# Side-chain preferences of a minibinder against a Sphingomonadaceae cellulose synthase

A lone phenylalanine provided the only aromatic side chain at this largely helical site on a cellulose synthase from Sphingomonadaceae. The target sequence may represent a single domain of the protein.

Target: MIQAPLHEAFGGTRSPGVPLLLSEVVAELADAASAQQIAGFGFALGQRLASRVRLDQVNGLDDLESQLNRLWSDLDLGRCRLHADDTALVVEHDPGLLPPDTLSPAARPFLLELVRGTFDACFRALGSAAAIHTSATWQDRIIEVRHGH

Starting minibinder, 64 residues with two helices: MKKKKKLTKESVEIIRRLVDIALDLIEEEREGKEDGERSKELLKELREDFREVLQEFVDEQERQ

Structure prediction before any mutation:
Amino acid sequence: MIQAPLHEAFGGTRSPGVPLLLSEVVAELADAASAQQIAGFGFALGQRLASRVRLDQVNGLDDLESQLNRLWSDLDLGRCRLHADDTALVVEHDPGLLPPDTLSPAARPFLLELVRGTFDACFRALGSAAAIHTSATWQDRIIEVRHGH
Amino acid sequence: MKKKKKLTKESVEIIRRLVDIALDLIEEEREGKEDGERSKELLKELREDFREVLQEFVDEQERQ
Repeated sequence: MIQAPLHEAFGGTRSPGVPLLLSEVVAELADAASAQQIAGFGFALGQRLASRVRLDQVNGLDDLESQLNRLWSDLDLGRCRLHADDTALVVEHDPGLLPPDTLSPAARPFLLELVRGTFDACFRALGSAAAIHTSATWQDRIIEVRHGH
Repeated sequence: MKKKKKLTKESVEIIRRLVDIALDLIEEEREGKEDGERSKELLKELREDFREVLQEFVDEQERQ
């Protein structure tokens, strides 16, 4: 029986490398680093990831979303949706973690700041002014990023 | 003050090895996918990005 591939909807096998990166690497950092330092590490790494996103031909939110989702898919770090409201560009980033993939207390802020750093740098590269703020919060299993006032 | 913790050289090497293993595992999983070559190139670059960020982290700790 041949069914349509469901793999892109996160129904397939997750790479064991993702929990290793998000939990074990962060746990080793946490032995010697404060939560603030781990958050800073995540943010800086996210900014580096943003340099790998092809932004030179982005013409609107759908193009940007597509390019960012290529990045997230290549890293097995989930999927995002972008929209604008009256005050901000809004990102809803689902890291694709299934219930058995529990993040440690140190890994949650690391992942949050990794995602925030990625989007902050992307928006800067697209010409956003330095005064416009990028924030991120966990909304249950989704990271909400807001770029605006 | 005495509350500050610093990464030892041994811890830095452990982190580097864990990152290498983690990225290799992601690369292996993605090779079975349509865009595996793009993922392979990204992961090669990310390995170096991670090492650079880790080195800046270590350098900052040494300044304290």

All structures and outcomes were computed, and no measurement stands behind them. A script chose the edits, and each variant was built on, and compared with, the running best. Edited positions belong to the binder, and the residues they contacted belong to the target.

## The Arg48 edge and the start of helix 1

The first edit, p.Glu52Asp, shortened a helix 2 glutamate that lay against target Arg48 and formed a salt bridge with it. Recognition of the target was predicted to improve, and the edit was carried forward. Asp52 kept both interactions, so the contacts did not explain the gain; a shorter acid may lose less freedom on pairing.

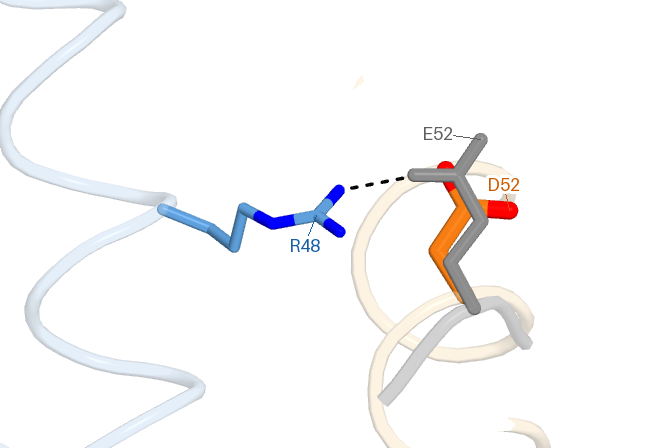
The p.Glu52Asp edit beside target Arg48, with the old side chain gray, the new one orange and target residues blue. These views use one predicted model apiece and draw its polar contacts as dashes; the description keeps to bonds found in a majority of the models.

The edit p.Ser11Gln enlarged a helix 1 serine that only grazed target Glu28. Predicted affinity was greatly diminished versus the running best, and serine stayed. Gln11 brushed Glu28, Asp31 and Ala32, while binder Phe57 lost target Ala33 and binder Gln61 lost its hydrogen bond to the Ala32 backbone. Other contacts appeared, however, leaving so large a loss unexplained.

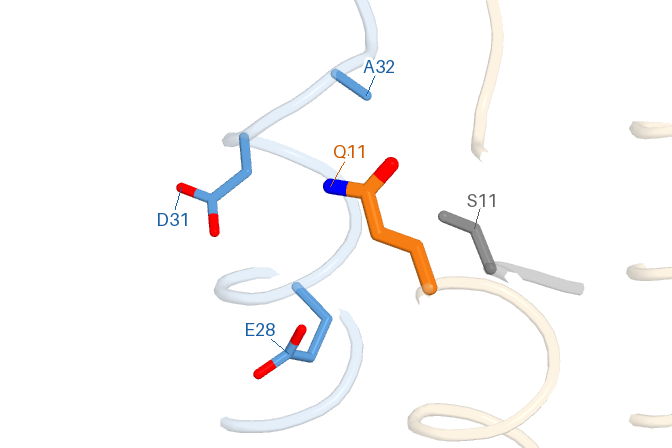
The p.Ser11Gln edit with target Glu28, Asp31 and Ala32.

## The hydrophobic center and its borders

The edits p.Ala22Thr, p.Leu25Glu and p.Leu46Phe came together. Ala22 had touched target Gly17, Leu20 and Leu21, Leu25 had touched Gly17, and Leu46 had touched Leu49. The combination stabilized the modelled complex and became the running best. Thr22 kept only Leu21 and Glu25 had no lasting partner, whereas Phe46 reached Val18, Leu45, Leu49 and Leu75. The ring plausibly filled this aliphatic hollow more completely, although its contribution was not isolated.

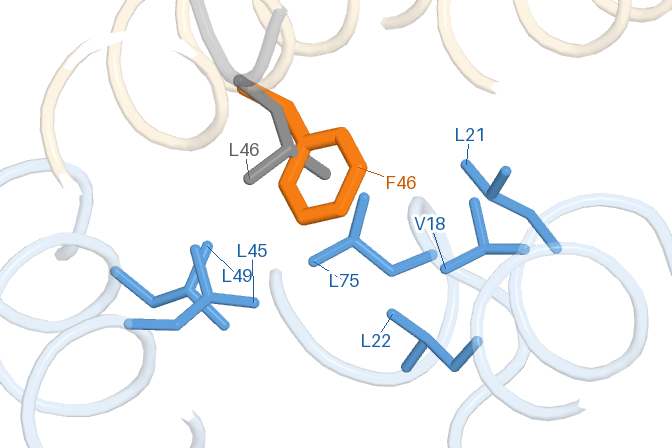
The p.Leu46Phe edit among target Val18, Leu21, Leu22, Leu45, Leu49 and Leu75.

The next variant combined p.Ile26Glu, p.Leu42Tyr and p.Phe46Tyr. Ile26 had rested on target Gly17, Leu42 on Arg52, Leu71, Asp74 and Leu75, and Phe46 in the hollow. The predicted interaction was severely weakened, and the variant was discarded. Glu26 hydrogen-bonded to Ser15, Tyr42 lost Leu75, and Tyr46 kept the ring's four partners; binder Asp49 lost its salt bridge to Arg48. Placing polar groups against a nonpolar surface may have been costly, since they must shed water.

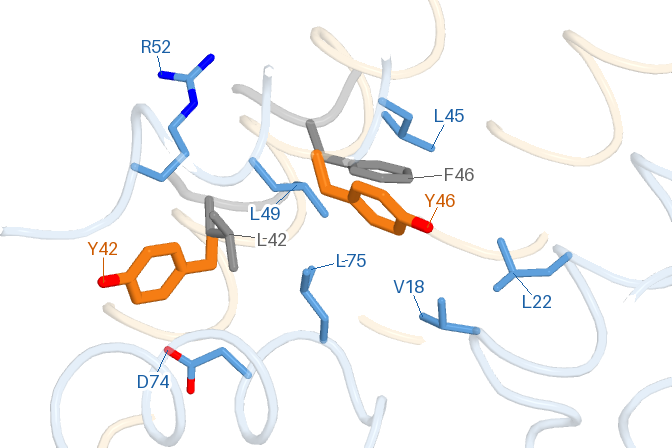
The p.Phe46Tyr and p.Leu42Tyr edits near target Val18, Leu45, Leu49, Arg52, Asp74 and Leu75.

In the amino-terminal loop, p.Lys5Met replaced a lysine that touched target Ala32. The predicted outcome was no real change in binding, and lysine remained. Met5 added contact with Asp31, but this peripheral loop probably offered methionine little burial.

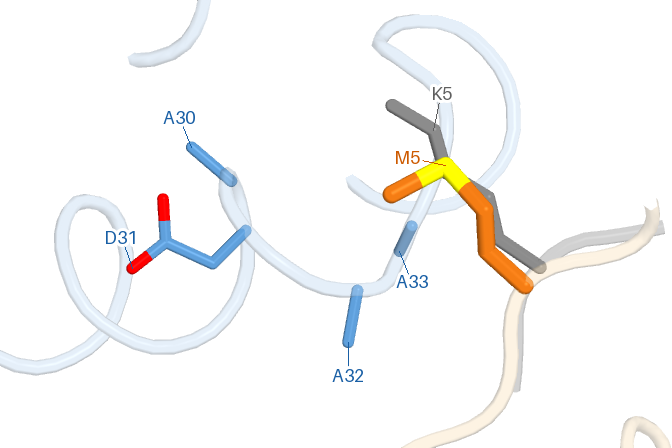
The p.Lys5Met edit beside target Ala30, Asp31, Ala32 and Ala33.

Another variant carried p.Glu25Ser, p.Ile26Tyr and p.Asp49Pro. Glu25 had lacked a regular partner, Ile26 had touched target Gly17, and Asp49 had formed salt bridges with Arg48 and Arg52. With these edits, recognition was expected to deteriorate sharply, and none was kept. The binder could not be placed reliably, so its new contacts were unknown. Proline was a plausible cause, since it removed the acid and a backbone hydrogen bond within helix 2, but it was not tested alone.

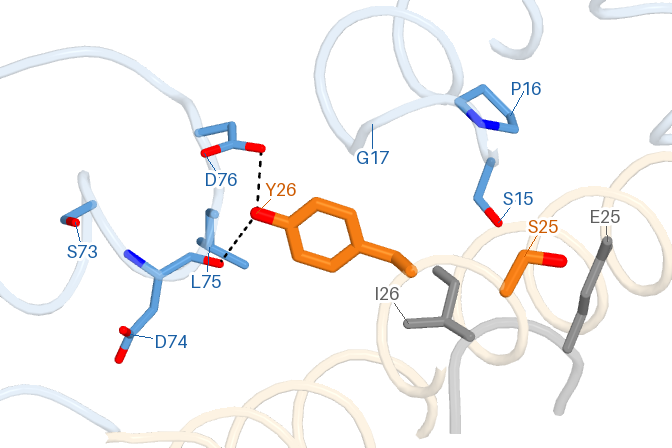
The p.Ile26Tyr and p.Glu25Ser edits with target Ser15 to Gly17 and Ser73 to Asp76.

The edit p.Val53Ala trimmed a helix 2 valine lying against target Phe41, Ala44 and Leu45. Predicted affinity was retained, and the running best stood. Ala53 still reached Phe41 and Leu45, suggesting that the helix ran close enough for a small side chain to serve.

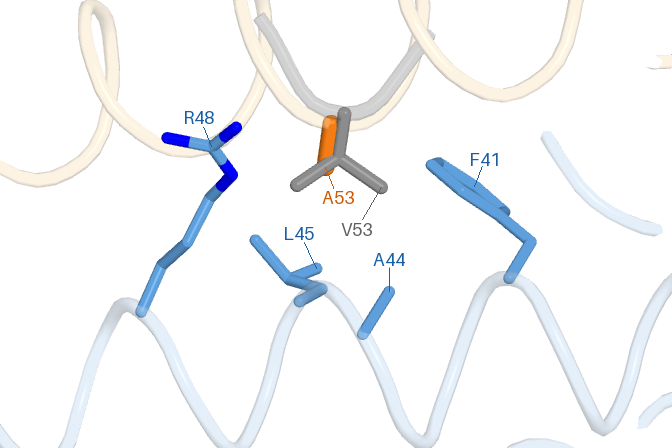
The p.Val53Ala edit with target Phe41, Ala44, Leu45 and Arg48.

The edits p.Glu29Met, p.Asp52Glu and p.Glu56Lys altered three acids. Glu29 had skimmed target Ser15, while Asp52 and Glu56 had both paired with Arg48. Together the edits destabilized the modelled complex and were dropped. Met29 found no stable contact, Glu52 kept the salt bridge without the packing, and Lys56 brought a positive charge near Arg48. Repulsion and reversal of the earlier gain at position 52 probably both contributed.

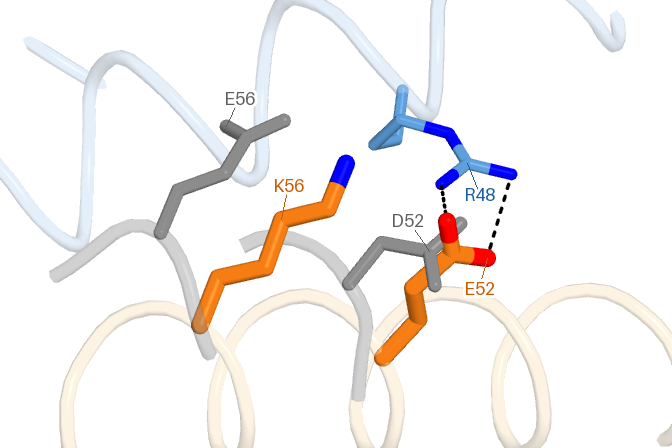
The p.Asp52Glu and p.Glu56Lys edits around target Arg48.

In helix 1, p.Ile15Leu shifted the branch point of a side chain that touched target Val25, Glu28 and Leu29. The predicted interaction was weakened, so isoleucine stayed. Leu15 kept Val25 and Glu28 but lost Leu29, which may have left that nonpolar residue less well covered.

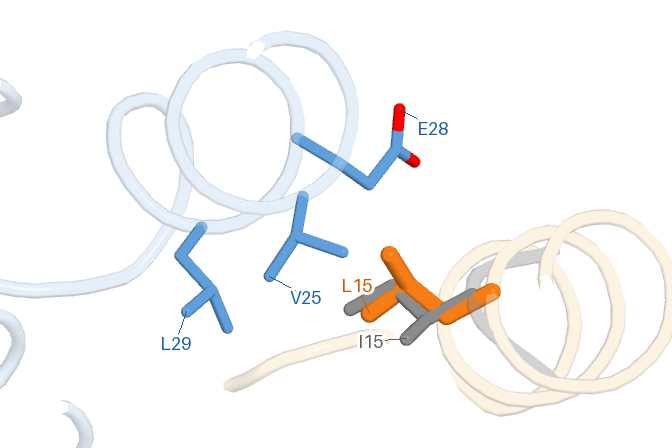
The p.Ile15Leu edit against target Val25, Glu28 and Leu29.

## The surfaces around Arg52, Leu29 and Phe41

Along helix 2, p.Leu42Met, p.Glu45Asp and p.Leu54Phe were made together. Leu42 had contacted target Arg52, Leu71, Asp74 and Leu75, Glu45 had paired with Arg52, and Leu54 had touched Phe41. The outcome was a predicted gain in binding, and all three were carried forward. Each new residue kept its predecessor's partners, while helix 1 gained contacts with target Val18 and Leu21. A pliable methionine, a shorter acid or an aromatic pairing could each have improved the fit, but their effects were not separated.

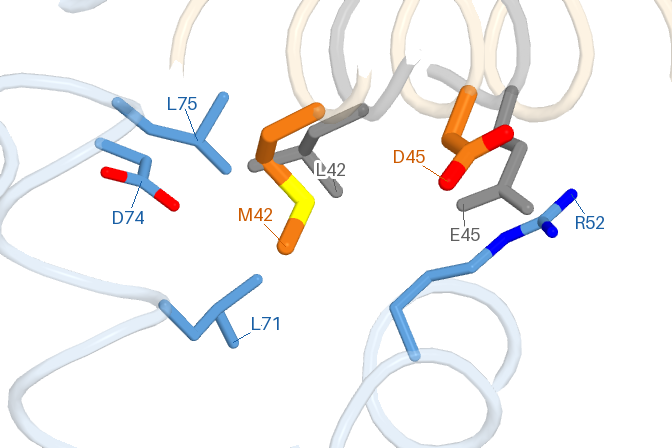
The p.Leu42Met and p.Glu45Asp edits with target Arg52, Leu71, Asp74 and Leu75.

On this background, p.Ile15Leu was combined with p.Ile26Val and p.Glu48Asn. Ile15 had touched target Val25, Glu28 and Leu29, Ile26 had touched Gly17 and Val18, and Glu48 had paired with Arg52. Recognition was predicted to continue essentially unaltered, and the edits were not adopted. Leu15 again lost Leu29, Val26 lost Val18, and Asn48 had no persistent contact. Binder Phe54 now reached Leu29, possibly covering what leucine left exposed.

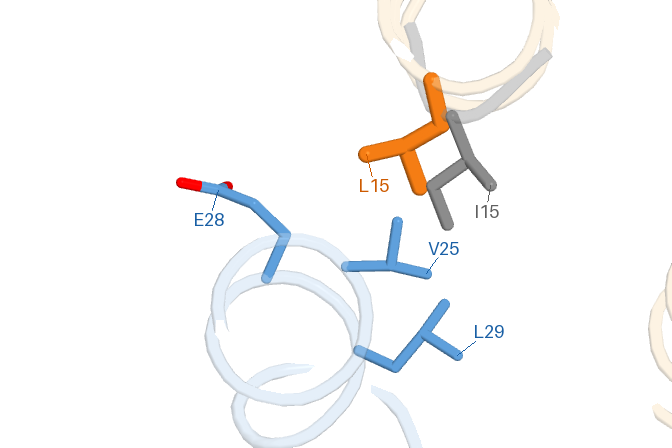
The p.Ile15Leu edit beside target Val25, Glu28 and Leu29.

Late in helix 2 came p.Val53Pro, p.Glu56Met and p.Phe57Ile. Val53 had touched target Phe41, Ala44, Leu45 and Arg48, Glu56 had by then no steady partner, and Phe57 had touched Leu29, Gln37 and Phe41. Computed affinity diminished versus the running best, which was retained. Pro53 kept valine's partners, Met56 made only glancing contacts, and Ile57 gained Ala33 and Ile38 but lost Phe41. Helix distortion by proline or loss of the aromatic contact may have been responsible.

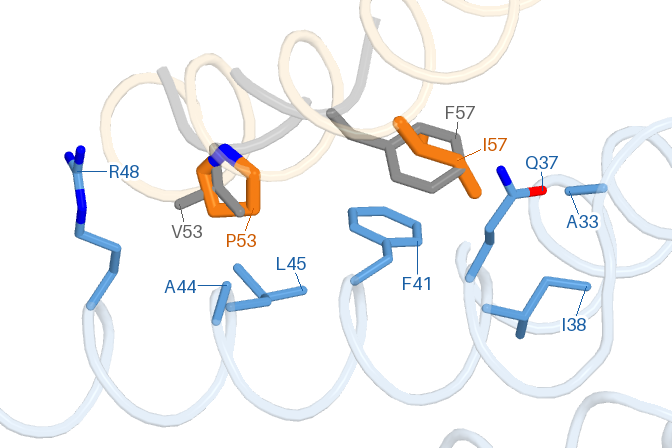
The p.Phe57Ile and p.Val53Pro edits near target Ala33, Gln37, Ile38, Phe41 and Leu45.

The edit p.Ser11His replaced a serine that now hydrogen-bonded to target Glu28. It left the modelled complex about as stable as before and was not kept. His11 lay against Ala32 instead, perhaps offsetting the lost bond. Size alone therefore seemed unlikely to explain the earlier glutamine result, although the backgrounds differed.

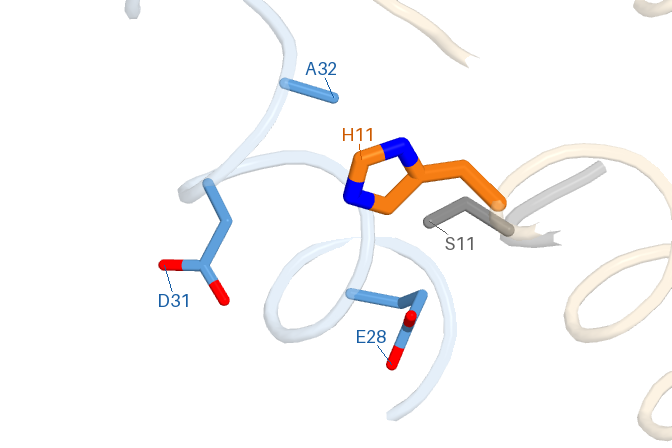
The p.Ser11His edit with target Glu28, Asp31 and Ala32.

## The helix 2 face and the amino-terminal loop

The edits p.Met42Leu, p.Phe46Ala and p.Phe50Asn changed successive helical turns. Met42 had contacted target Arg52, Leu71, Asp74 and Leu75; Phe46 had contacted Val18, Leu49 and Leu75; and Phe50 had contacted Leu22, Val25, Phe41 and Leu45. In this variant the predicted interaction was greatly weakened, and the edits were rejected. No dependable binding geometry emerged. Because leucine had served at position 42 before, removal of the two rings was the likelier cause.

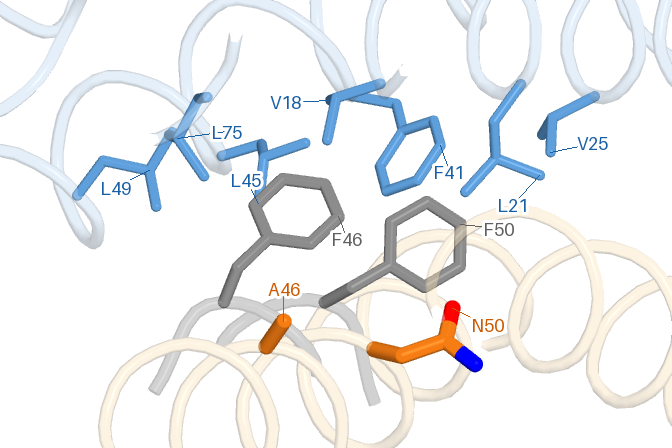
The p.Phe46Ala and p.Phe50Asn edits, laid onto the earlier design's pose, with target Val18, Val25, Phe41, Leu45, Leu49 and Leu75.

A further variant joined p.Lys4Asp, p.Val53Ser and p.Phe57Leu. Lys4 had made no sustained contact, Val53 had touched target Phe41, Ala44, Leu45 and Arg48, and Phe57 had touched Leu29, Gln37 and Phe41. The computed outcome was no real change in binding, and the running best stood. Asp4 remained unengaged, Ser53 hydrogen-bonded to Arg48 and the Leu45 backbone, and Leu57 kept all three partners. Position 57 thus appeared not to require a ring.

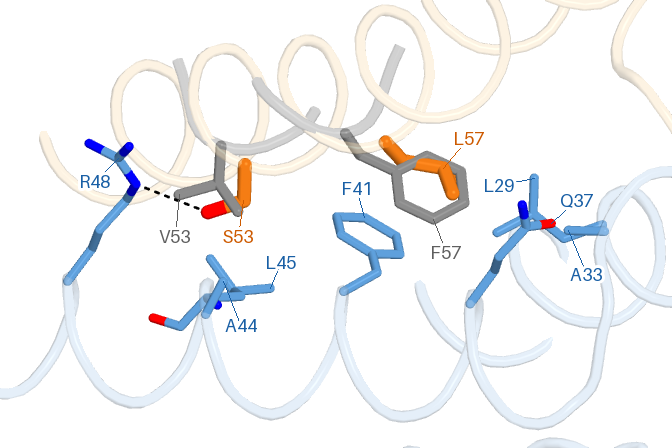
The p.Val53Ser and p.Phe57Leu edits near target Leu29, Gln37, Phe41, Leu45 and Arg48.

The edits p.Leu43Phe, p.Asp45Glu and p.Asp52Thr were applied together. Leu43 had lightly brushed target Val18, Asp74 and Leu75, while Asp45 had paired with Arg52 and Asp52 with Arg48. Recognition was predicted to deteriorate, and the variant was set aside. Phe43 settled against Val18 and Leu75 and Glu45 kept its salt bridge, but Thr52 merely touched Arg48, and binder Met42 lost Arg52. The missing charge pair may have outweighed the added packing.

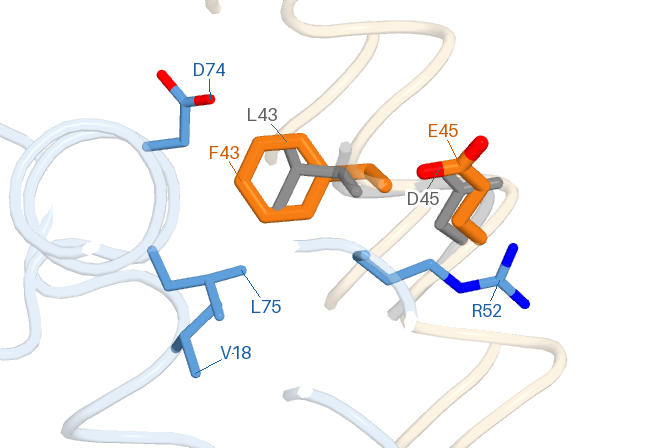
The p.Leu43Phe and p.Asp45Glu edits with target Val18, Arg52, Asp74 and Leu75.

The edit p.Lys5Arg exchanged a loop lysine that now scarcely reached target Ala32. Predicted affinity was retained, and the edit was not adopted. Arg5 formed a backbone-to-backbone hydrogen bond with Asp31, and binder Lys4 bonded to the backbones of Ala30 and Ala33. Such bonds at the edge of an interface may simply replace bonds to water.

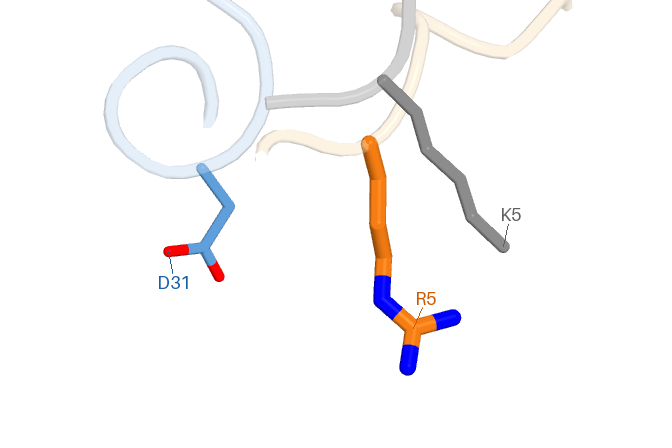
The p.Lys5Arg edit beside target Asp31, with the old binder laid onto the new pose.

## The interface as a whole

The overall best design carried p.Ala22Thr, p.Leu25Glu, p.Leu42Met, p.Glu45Asp, p.Leu46Phe, p.Glu52Asp and p.Leu54Phe, and was predicted to bind far better than the starting design, with a confidently modelled interface.

Final minibinder: MKKKKKLTKESVEIIRRLVDITLDEIEEEREGKEDGERSKEMLKDFREDFRDVFQEFVDEQERQ

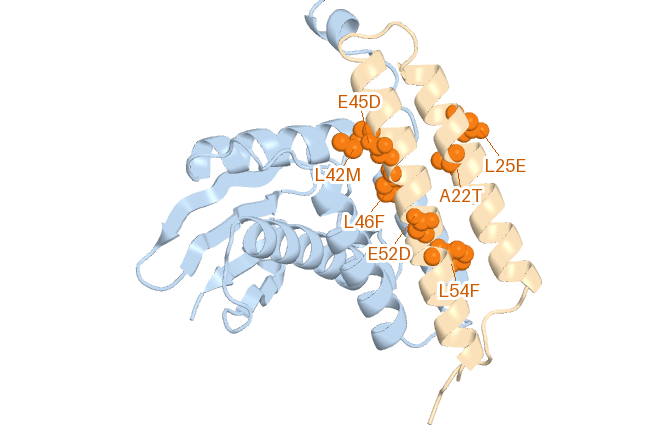
The final complex, with the target pale blue, the binder pale orange and side chains that differ from the start as orange spheres.

The predictions favored a continuous nonpolar face on binder helix 2. Met42 covered target Leu71 and Leu75, Phe46 occupied the hollow formed by Val18, Leu49 and Leu75, and Phe50, Phe54 and Phe57 gathered around target Phe41. On helix 1, isoleucine suited position 15, where it reached target Leu29. The predictions also favored acids facing target Arg48 and Arg52, with aspartates at binder positions 45, 49 and 52. Of the retained edits, only the aspartate at 52 was shown to help on its own.

Position 53 tolerated alanine or serine, position 57 tolerated leucine, and extra contacts from the amino-terminal loop brought no predicted benefit. The predictions disfavored glutamine at position 11. On the less direct evidence of combined edits, they also disfavored proline within helix 2, tyrosines at 42 and 46, removal of the rings at 46 and 50, and either a lost acid at 52 or a positive charge near target Arg48.